The target is competence protein ComFB from Deferribacterales, possibly a single domain of it: MSKINIYDIDKIKNINEKRVWELLINFYEEHPEFCTCRDCVLDVAAITLNTIPPHYQVSDDISTAIKKISDEEILKVILEAAIRVSKYPHHI

The starting binder is a nanobody of 115 residues: QLQLVESGGGLVQAGGSMRLSCAASRNLDYISVGWHRQAPGKQRELVAKIIVDFTYYADSVKGRFTISRDNTKNTVYLQMNSLKVEDTAVYYCAAYDVLTKESYWGQGTQVTVSS

Structure prediction before any mutation:
């Protein structure tokens, strides 16, 4: 049995998931032009997370030099996703 | 910087129509543009907003006002139909850069609806 079986995978976190969700909440508050139904919002969130570079790290040790994507860059992806979802809506 | 110039205001009879224009000094990519109004003794209120071709209207103007934009002229329009005396206000064009969160305001144009 491999000794790595005792390691805790929950120590690996995507640092951008919470950031994206918080920016998305603010985005929809500021832009009532877009649909806020569950399916549209979750589609925008998923597109955003799949578009930005993944940023996983170990929660207790930050030894990498990987540059964090800026909030402005995330907001650009959110807006472009919201436009895309609005052109192909789940509803009428 | 982004400069906004409003035009098209004036005096109109109740039931009439008027079109306001807001000319921007540069393209409106990633810019949300809105019309706000402030009547005497009242707080400024949002009337309508547009980003790309997606729009929002205050309940008080739905069905009577239409916001639109012409990207070739970097201009946003507010078509106001079935005007009422309570629509009398100073109308302000405002732009909001979605990415930088910077706001820009025009100087306002008076709309007066007489009975």
């Amino acid at each position: 049995m491999s000794k790595i079986n005792i390691y805790d995978i929950d120590k690996i976190k995507n640092i951008n998931e919470k950031r994206v969700w918080e920016l998305l909440i603010n985005f929809y508050e500021e832009h009532p032009e877009f649909c806020t139904c569950r399916d549209c919002v979750l589609d925008v969130a998923a597109i955003t997370l799949n578009t930005i570079p993944p940023h996983y790290q170990v929660s207790d040790d930050i030894s990498t030099a990987i540059k964090k994507i800026s909030d402005e860059e995330i907001l650009k992806v959110i807006l472009e996703a919201a436009i895309r979802v609005s052109k192909y809506p789940h509803h009428i | 910087q982004l400069q906004l110039v409003e035009s098209g205001g004036g005096l109109v009879q109740a039931g009439g129509s008027m079109r306001l224009s807001c000319a921007a000094s540069r393209n409106l990519d990633y810019i949300s543009v809105g019309w706000h109004r402030q009547a005497p003794g009242k707080q400024r209120e949002l009337v309508a907003k547009i980003i790309v071709d997606f729009t929002y209207y205050a309940d008080s103007v739905k069905g009577r006002f239409t916001i639109s934009r012409d990207n070739t002229k970097n201009t946003v329009y507010l078509q106001m139909n079935s005007l009422k005396v309570e629509d009398t206000a100073v109308y302000y064009c405002a732009a909001y850069d979605v990415l930088t969160k910077e706001s820009y305001w025009g100087q306002g144009t008076q709309v007066t609806v007489s009975s």

Residues are numbered sequentially along each chain, not by an antibody scheme. The target site consists of helices and a loop running from H31 to F34. Its hydrophobic residues, including F27, F34, L75, L79 and I83, lie among charged ones such as E30, E33, E72, K76 and E80. The nanobody meets this surface with all three binding loops, CDR1, CDR2 and CDR3.

All structures and outcomes here are a model's predictions, with no experimental test behind them. Each change is made to the best binder so far, called the working design.

What happens when L99→D puts an acid in CDR3?

Result: The design is less likely to bind, by the model, and L99 stays. The leucine rests against target E72, L75 and K76, whereas the aspartate version cannot be placed reliably. A short, charged side chain probably suits neither the nonpolar L75 nor the acidic E72.

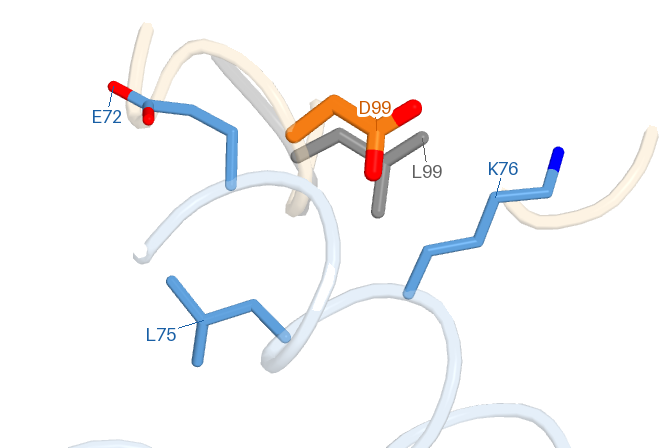
L99→D beside target E72, L75 and K76, with the old side chain gray, the new one orange and target residues blue. Throughout, dashed lines are the polar contacts of just the one model drawn; the description keeps to bonds found in a majority of the models.

How does a positive charge in CDR2 fare, with I51→K?

Result: This is predicted to diminish binding, so it is dropped. Binder I51 lies against target E33, F34 and L79, and with lysine no dependable complex emerges. Although E33 offers an opposite charge, burying lysine beside the two hydrophobic residues may cost more than that attraction returns.

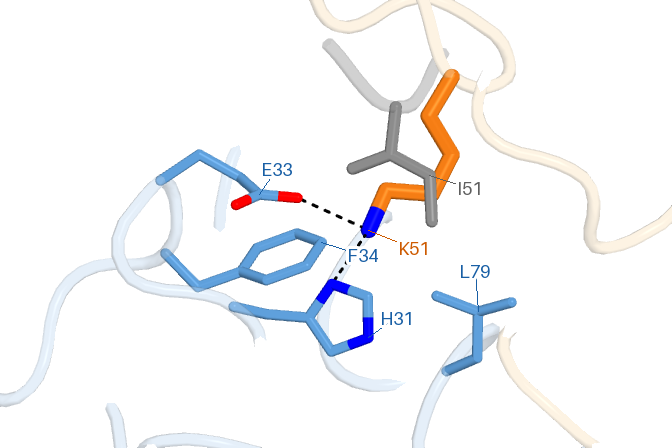
I51→K with target H31, E33, F34 and L79.

Does the shape of the CDR3 leucine matter, as in L99→I?

Result: Predicted binding is about the same, and the working design keeps leucine. Isoleucine touches the same target residues, E72, L75 and K76, suggesting that either nonpolar shape serves. Elsewhere, binder D53 gains a salt bridge to target K87, while binder K49 and I51 lose some contact.

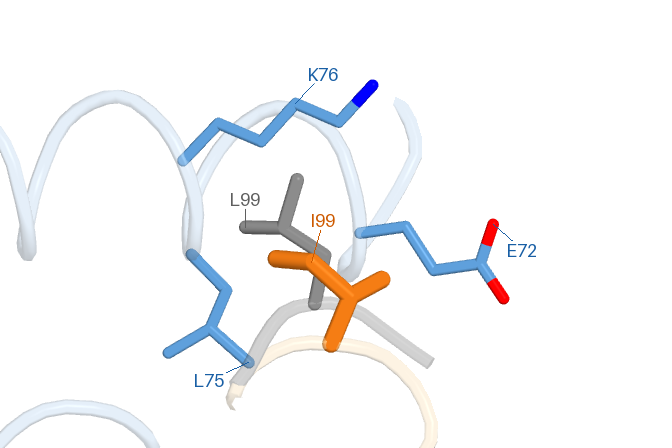
L99→I with target E72, L75 and K76.

What if CDR2 and CDR3 side chains shrink together, in F54→I/L99→V/K101→G?

Result: The combination is predicted to boost binding and becomes the working design. Binder I54 stays on target F34 but trades I83 and S86 for E33. Binder V99 keeps target E72 and K76 and leaves L75. Glycine gives up the lysine's hydrogen bond to target N26 and salt bridge to E30.

Binder D53 also pairs with target K87, while binder Y96 loses its hydrogen bond to target E30. With so much contact lost, the gain has no obvious explanation, and no single change can take the credit.

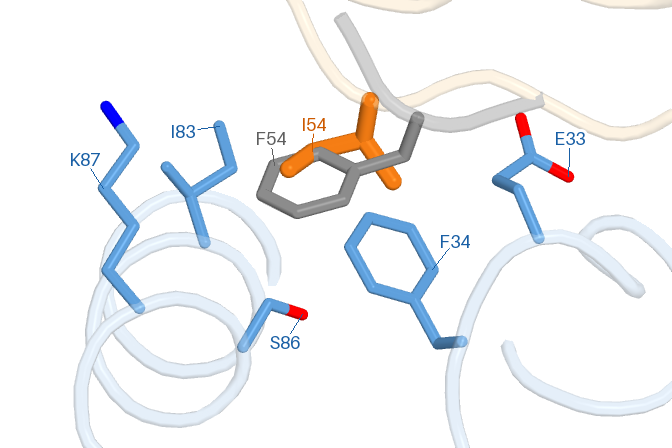
F54→I with target E33, F34, I83, S86 and K87.

What does moving a side-chain branch in CDR2 do, with I51→L?

Result: By the model, binding becomes less likely, and I51 is retained. The leucine version has no trustworthy placement to inspect. Since the two residues are equally large and both nonpolar, the fit against target E33, F34 and L79 seems to depend on shape.

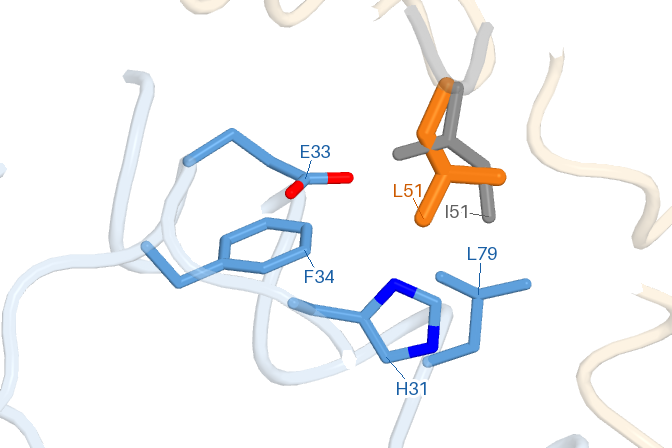
I51→L with target H31, E33, F34 and L79.

And the same swap nearby, I54→L?

Result: The model predicts diminished binding, so I54 stays. Isoleucine sits against target E33 and F34, but with leucine the binder settles into no clear position. Branching close to the backbone may help in this setting, though there are no new contacts to confirm it.

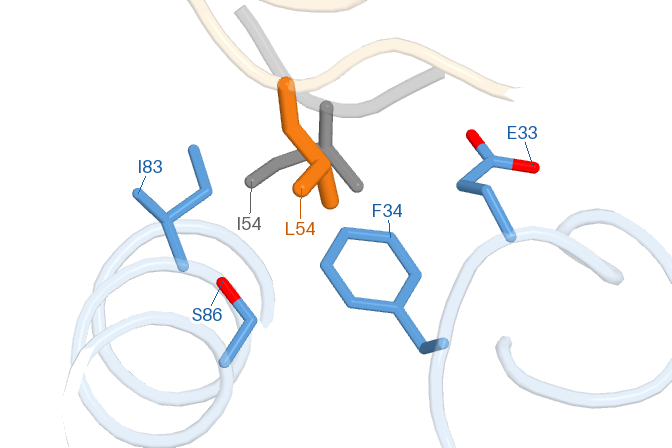
I54→L with target E33, F34, I83 and S86.

How does CDR3 respond to a proline, V99→P?

Result: This design is more likely to bind, by the model, and P99 is carried forward. Proline touches target E72 and K76 just as valine does, and binder K49 gains a hydrogen bond to target H31. Because proline's ring restricts the backbone, it may hold the loop in a shape that suits the target.

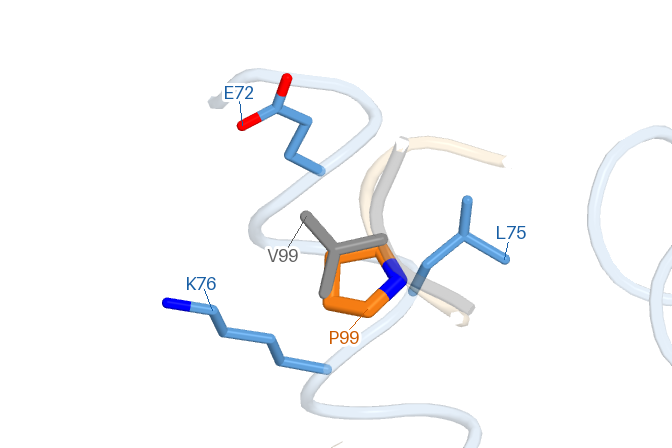
V99→P with target E72, L75 and K76.

What follows when Y56→M replaces a CDR2 ring with a flexible chain?

Result: Predicted binding hardly moves, and Y56 remains. Both side chains lie against target P32 and E33, so an aromatic ring appears unnecessary there. Hydrogen bonds from binder S32 to target E33 and from binder K49 to target H31 disappear without an evident net cost.

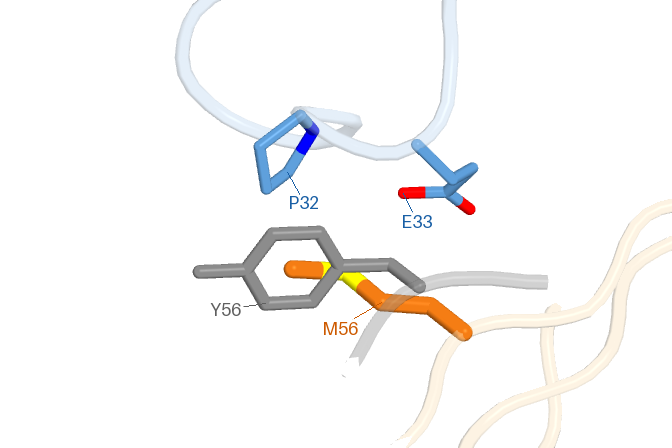
Y56→M with target P32 and E33.

What about two nonpolar swaps and a new positive charge, I51→L/I54→V/G101→R?

Result: The model finds binding about equally likely, and none of the changes is kept. Binder L51 holds target F34 and L79 but shifts from E33 to H31. Binder V54 keeps target E33 and F34, touching I83 where isoleucine in this comparison reaches S86. Arginine reaches target L75, whereas glycine has no lasting contact, and binder S32 loses its bond to target E33.

Since I51→L alone is unfavorable in an earlier design, another change may be compensating here.

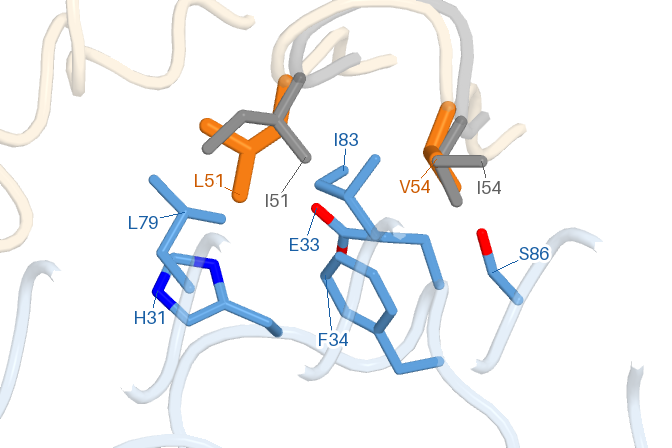
I51→L and I54→V with target H31, E33, F34, L79, I83 and S86.

How does T55→V/Y56→F/V98→Y fare, removing hydroxyls from CDR2 and adding one to CDR3?

Result: It is predicted to diminish binding and is set aside. Binder position 55 loses its faint contact with target E33, while F56 preserves the packing on target P32 and E33. Binder Y98 keeps target F27 and L79 and adds packing and a hydrogen bond with H31, but binder S32 again loses its bond to target E33. Extra contacts need not mean a better design, and these do not reveal which change is responsible.

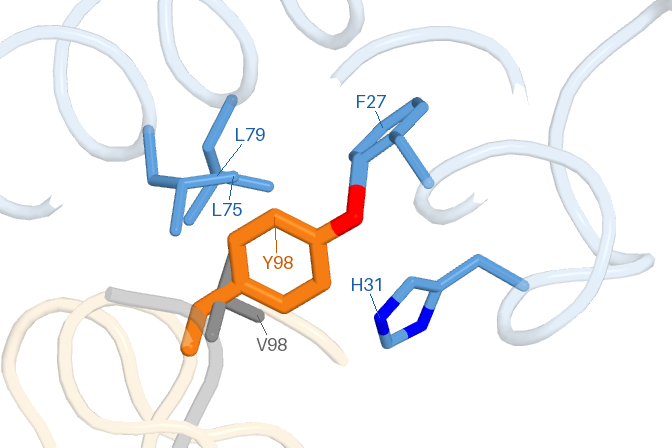
V98→Y with target F27, H31, L75 and L79.

What does G101→R do by itself?

Result: The model predicts a boost in binding, and R101 joins the working design. Where glycine offers the target no steady contact, this CDR3 arginine lies along target L75 and forms a salt bridge with D71. Its long stem and charged tip plausibly match a nonpolar patch with an acid beside it.

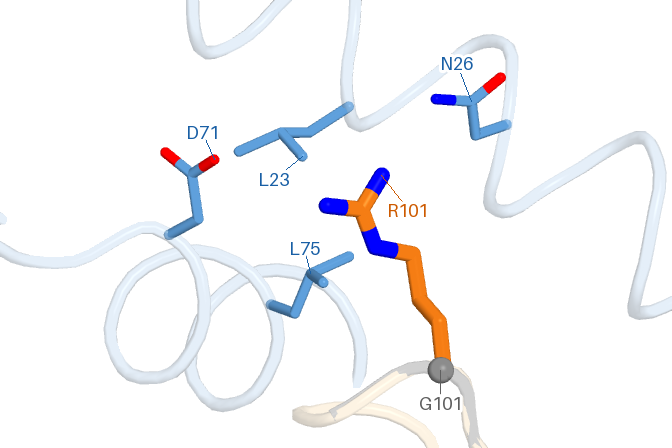
G101→R with target L23, N26, D71 and L75.

What comes of exchanging basic residues and adding an acid, K49→R/P99→E/R101→K?

Result: The design is far less likely to bind, by the model, and is discarded. In CDR2, R49 keeps the lysine's hydrogen bond to the target E30 backbone and salt bridge to E33, but loses the bond to H31 and the packing on E33. Binder E99 still touches target E72 and K76, now bringing a negative charge near target E73. Binder K101 reaches target L75 without bridging to D71.

Repulsion, lost loop rigidity and lost polar contacts could each contribute.

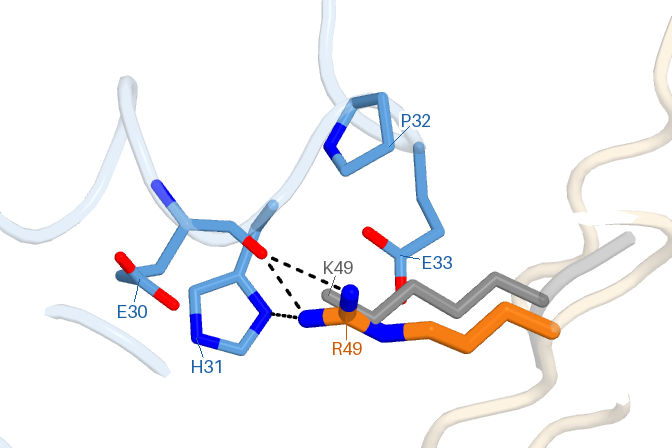
K49→R with target E30, H31, P32 and E33.

What if each binding loop changes, in I31→T/I51→L/P99→V?

Result: Predicted binding diminishes sharply, and the working design stands. Binder position 31 has no stable target contact before or after, so any effect there is probably indirect. Binder L51 again trades target E33 for H31, and V99 keeps proline's contacts. In CDR1, Y30 loses its packing on target E80, and S32 its bond to target E33. Earlier single changes favor both I51 and P99, which fits this outcome but leaves threonine's share unknown.

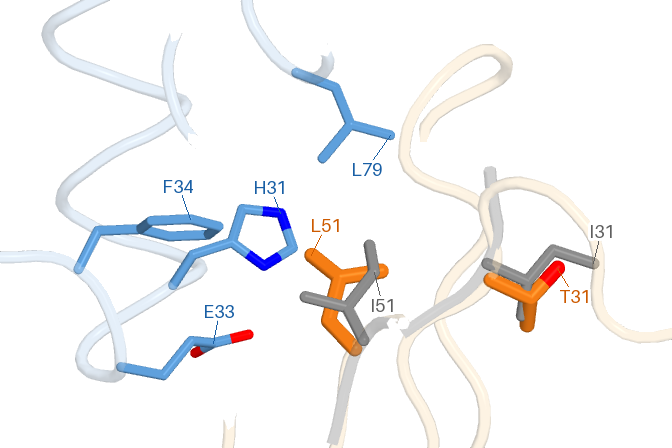
I51→L and I31→T with target H31, E33, F34 and L79.

Does trimming one carbon from CDR2, I54→V, make a difference?

Result: Binding is predicted to be essentially unchanged, and I54 stays. Valine covers target E33 and F34 as isoleucine does. Both branch next to the backbone, and the extra carbon appears to add little.

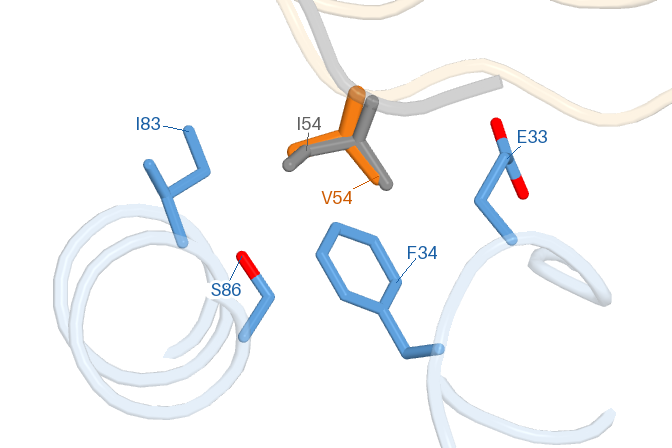
I54→V with target E33, F34, I83 and S86.

How does CDR1 take a larger, nonpolar residue, S32→L?

Result: By the model, this design is much less likely to bind, so S32 is kept. Serine hydrogen-bonds to target E33, while leucine only grazes H31 and E33. Binder K49 also loses its bond to the target E30 backbone, and binder Y56 and R101 lose their packing on target P32 and L75, respectively. Binder Y96 and T100 gain contacts with target E30 and E72.

Other designs lose the serine's bond at little net cost, so leucine's bulk disturbing its neighbors is a likelier cause than that loss alone.

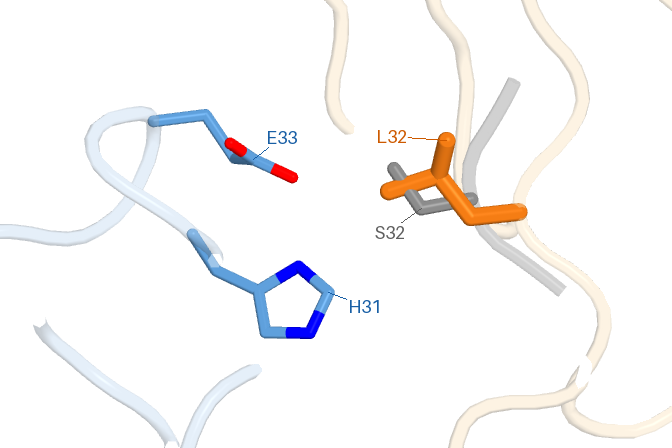
S32→L with target H31 and E33.

What is the effect of Y30→E/I54→L/R101→T, which makes the binder more negative?

Result: The predicted chance of binding stays about level, and the changes are not adopted. The new CDR1 glutamate keeps tyrosine's contacts with target K76 and L79, but its charge sits near target E80, where tyrosine packs and hydrogen-bonds. Binder L54 keeps target F34 and trades E33 for S86. Binder T101 only brushes target L75 and has no bridge to D71, while binder T100 gains contact with target E72.

The contacts do not explain why these losses are tolerated. The earlier penalty for I54→L may depend on the surrounding sequence.

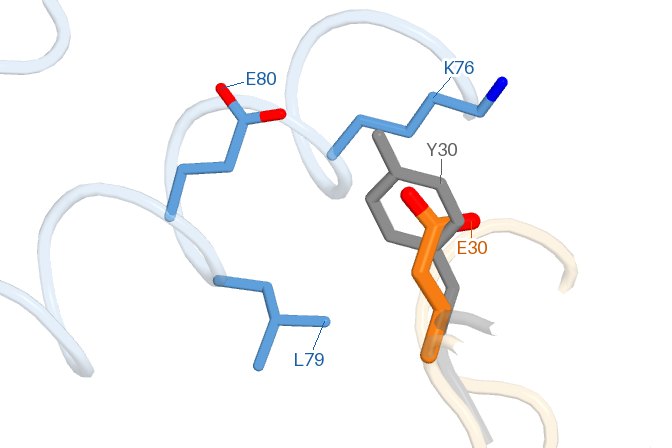
Y30→E with target K76, L79 and E80.

What happens when S32→E replaces the CDR1 serine with an acid?

Result: The change is predicted to diminish binding, and serine remains. Glutamate hydrogen-bonds to target H31 instead of E33, placing its negative charge close to the latter, and binder K49 no longer packs against target E33. Repulsion is a plausible cause, and together with the leucine result it suggests that this position suits a small, neutral residue.

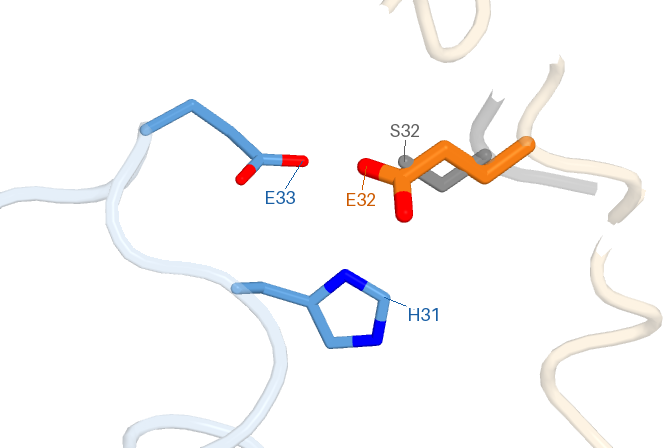
S32→E with target H31 and E33.

The best design overall carries F54→I/L99→P/K101→R relative to the start. It is far more likely to bind than the starting nanobody, by the model, although confidence in its predicted interface is only moderate.

Its sequence is: QLQLVESGGGLVQAGGSMRLSCAASRNLDYISVGWHRQAPGKQRELVAKIIVDITYYADSVKGRFTISRDNTKNTVYLQMNSLKVEDTAVYYCAAYDVPTRESYWGQGTQVTVSS

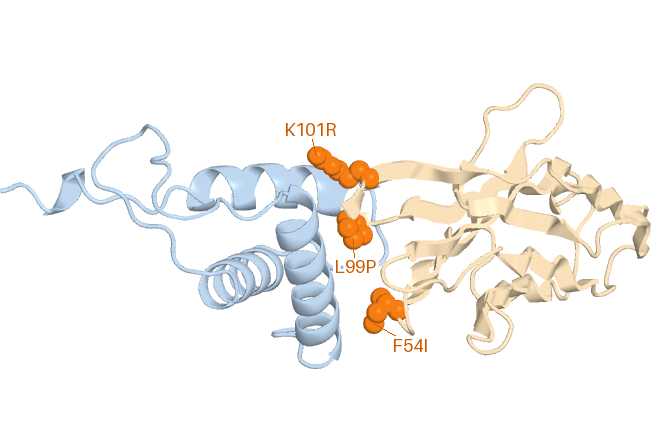
The final complex, with the target pale blue, the binder pale orange and side chains that differ from the start as orange spheres.

Against this target, the predictions favor a nonpolar center with well-placed polar residues around it. Binder I51, V52, I54 and V98 together cover target F27, F34, L79 and I83. Isoleucine is preferred at 51, and either isoleucine or valine serves at 54. Along target residues E30 to E33, binder S32 and K49 supply hydrogen bonds and a salt bridge, with Y56 and Y96 packing alongside. Binder Y30 rests on target K76, L79 and E80, though neither it nor Y56 appears irreplaceable. In CDR3, the model favors proline at 99 against target E72 and K76, and arginine at 101 reaching target D71 and L75.

The predictions argue against bulk or negative charge at binder position 32, lysine or leucine at 51, and an acid at 99. They also suggest caution with leucine at 54, which is unfavorable alone and tolerated in one combination.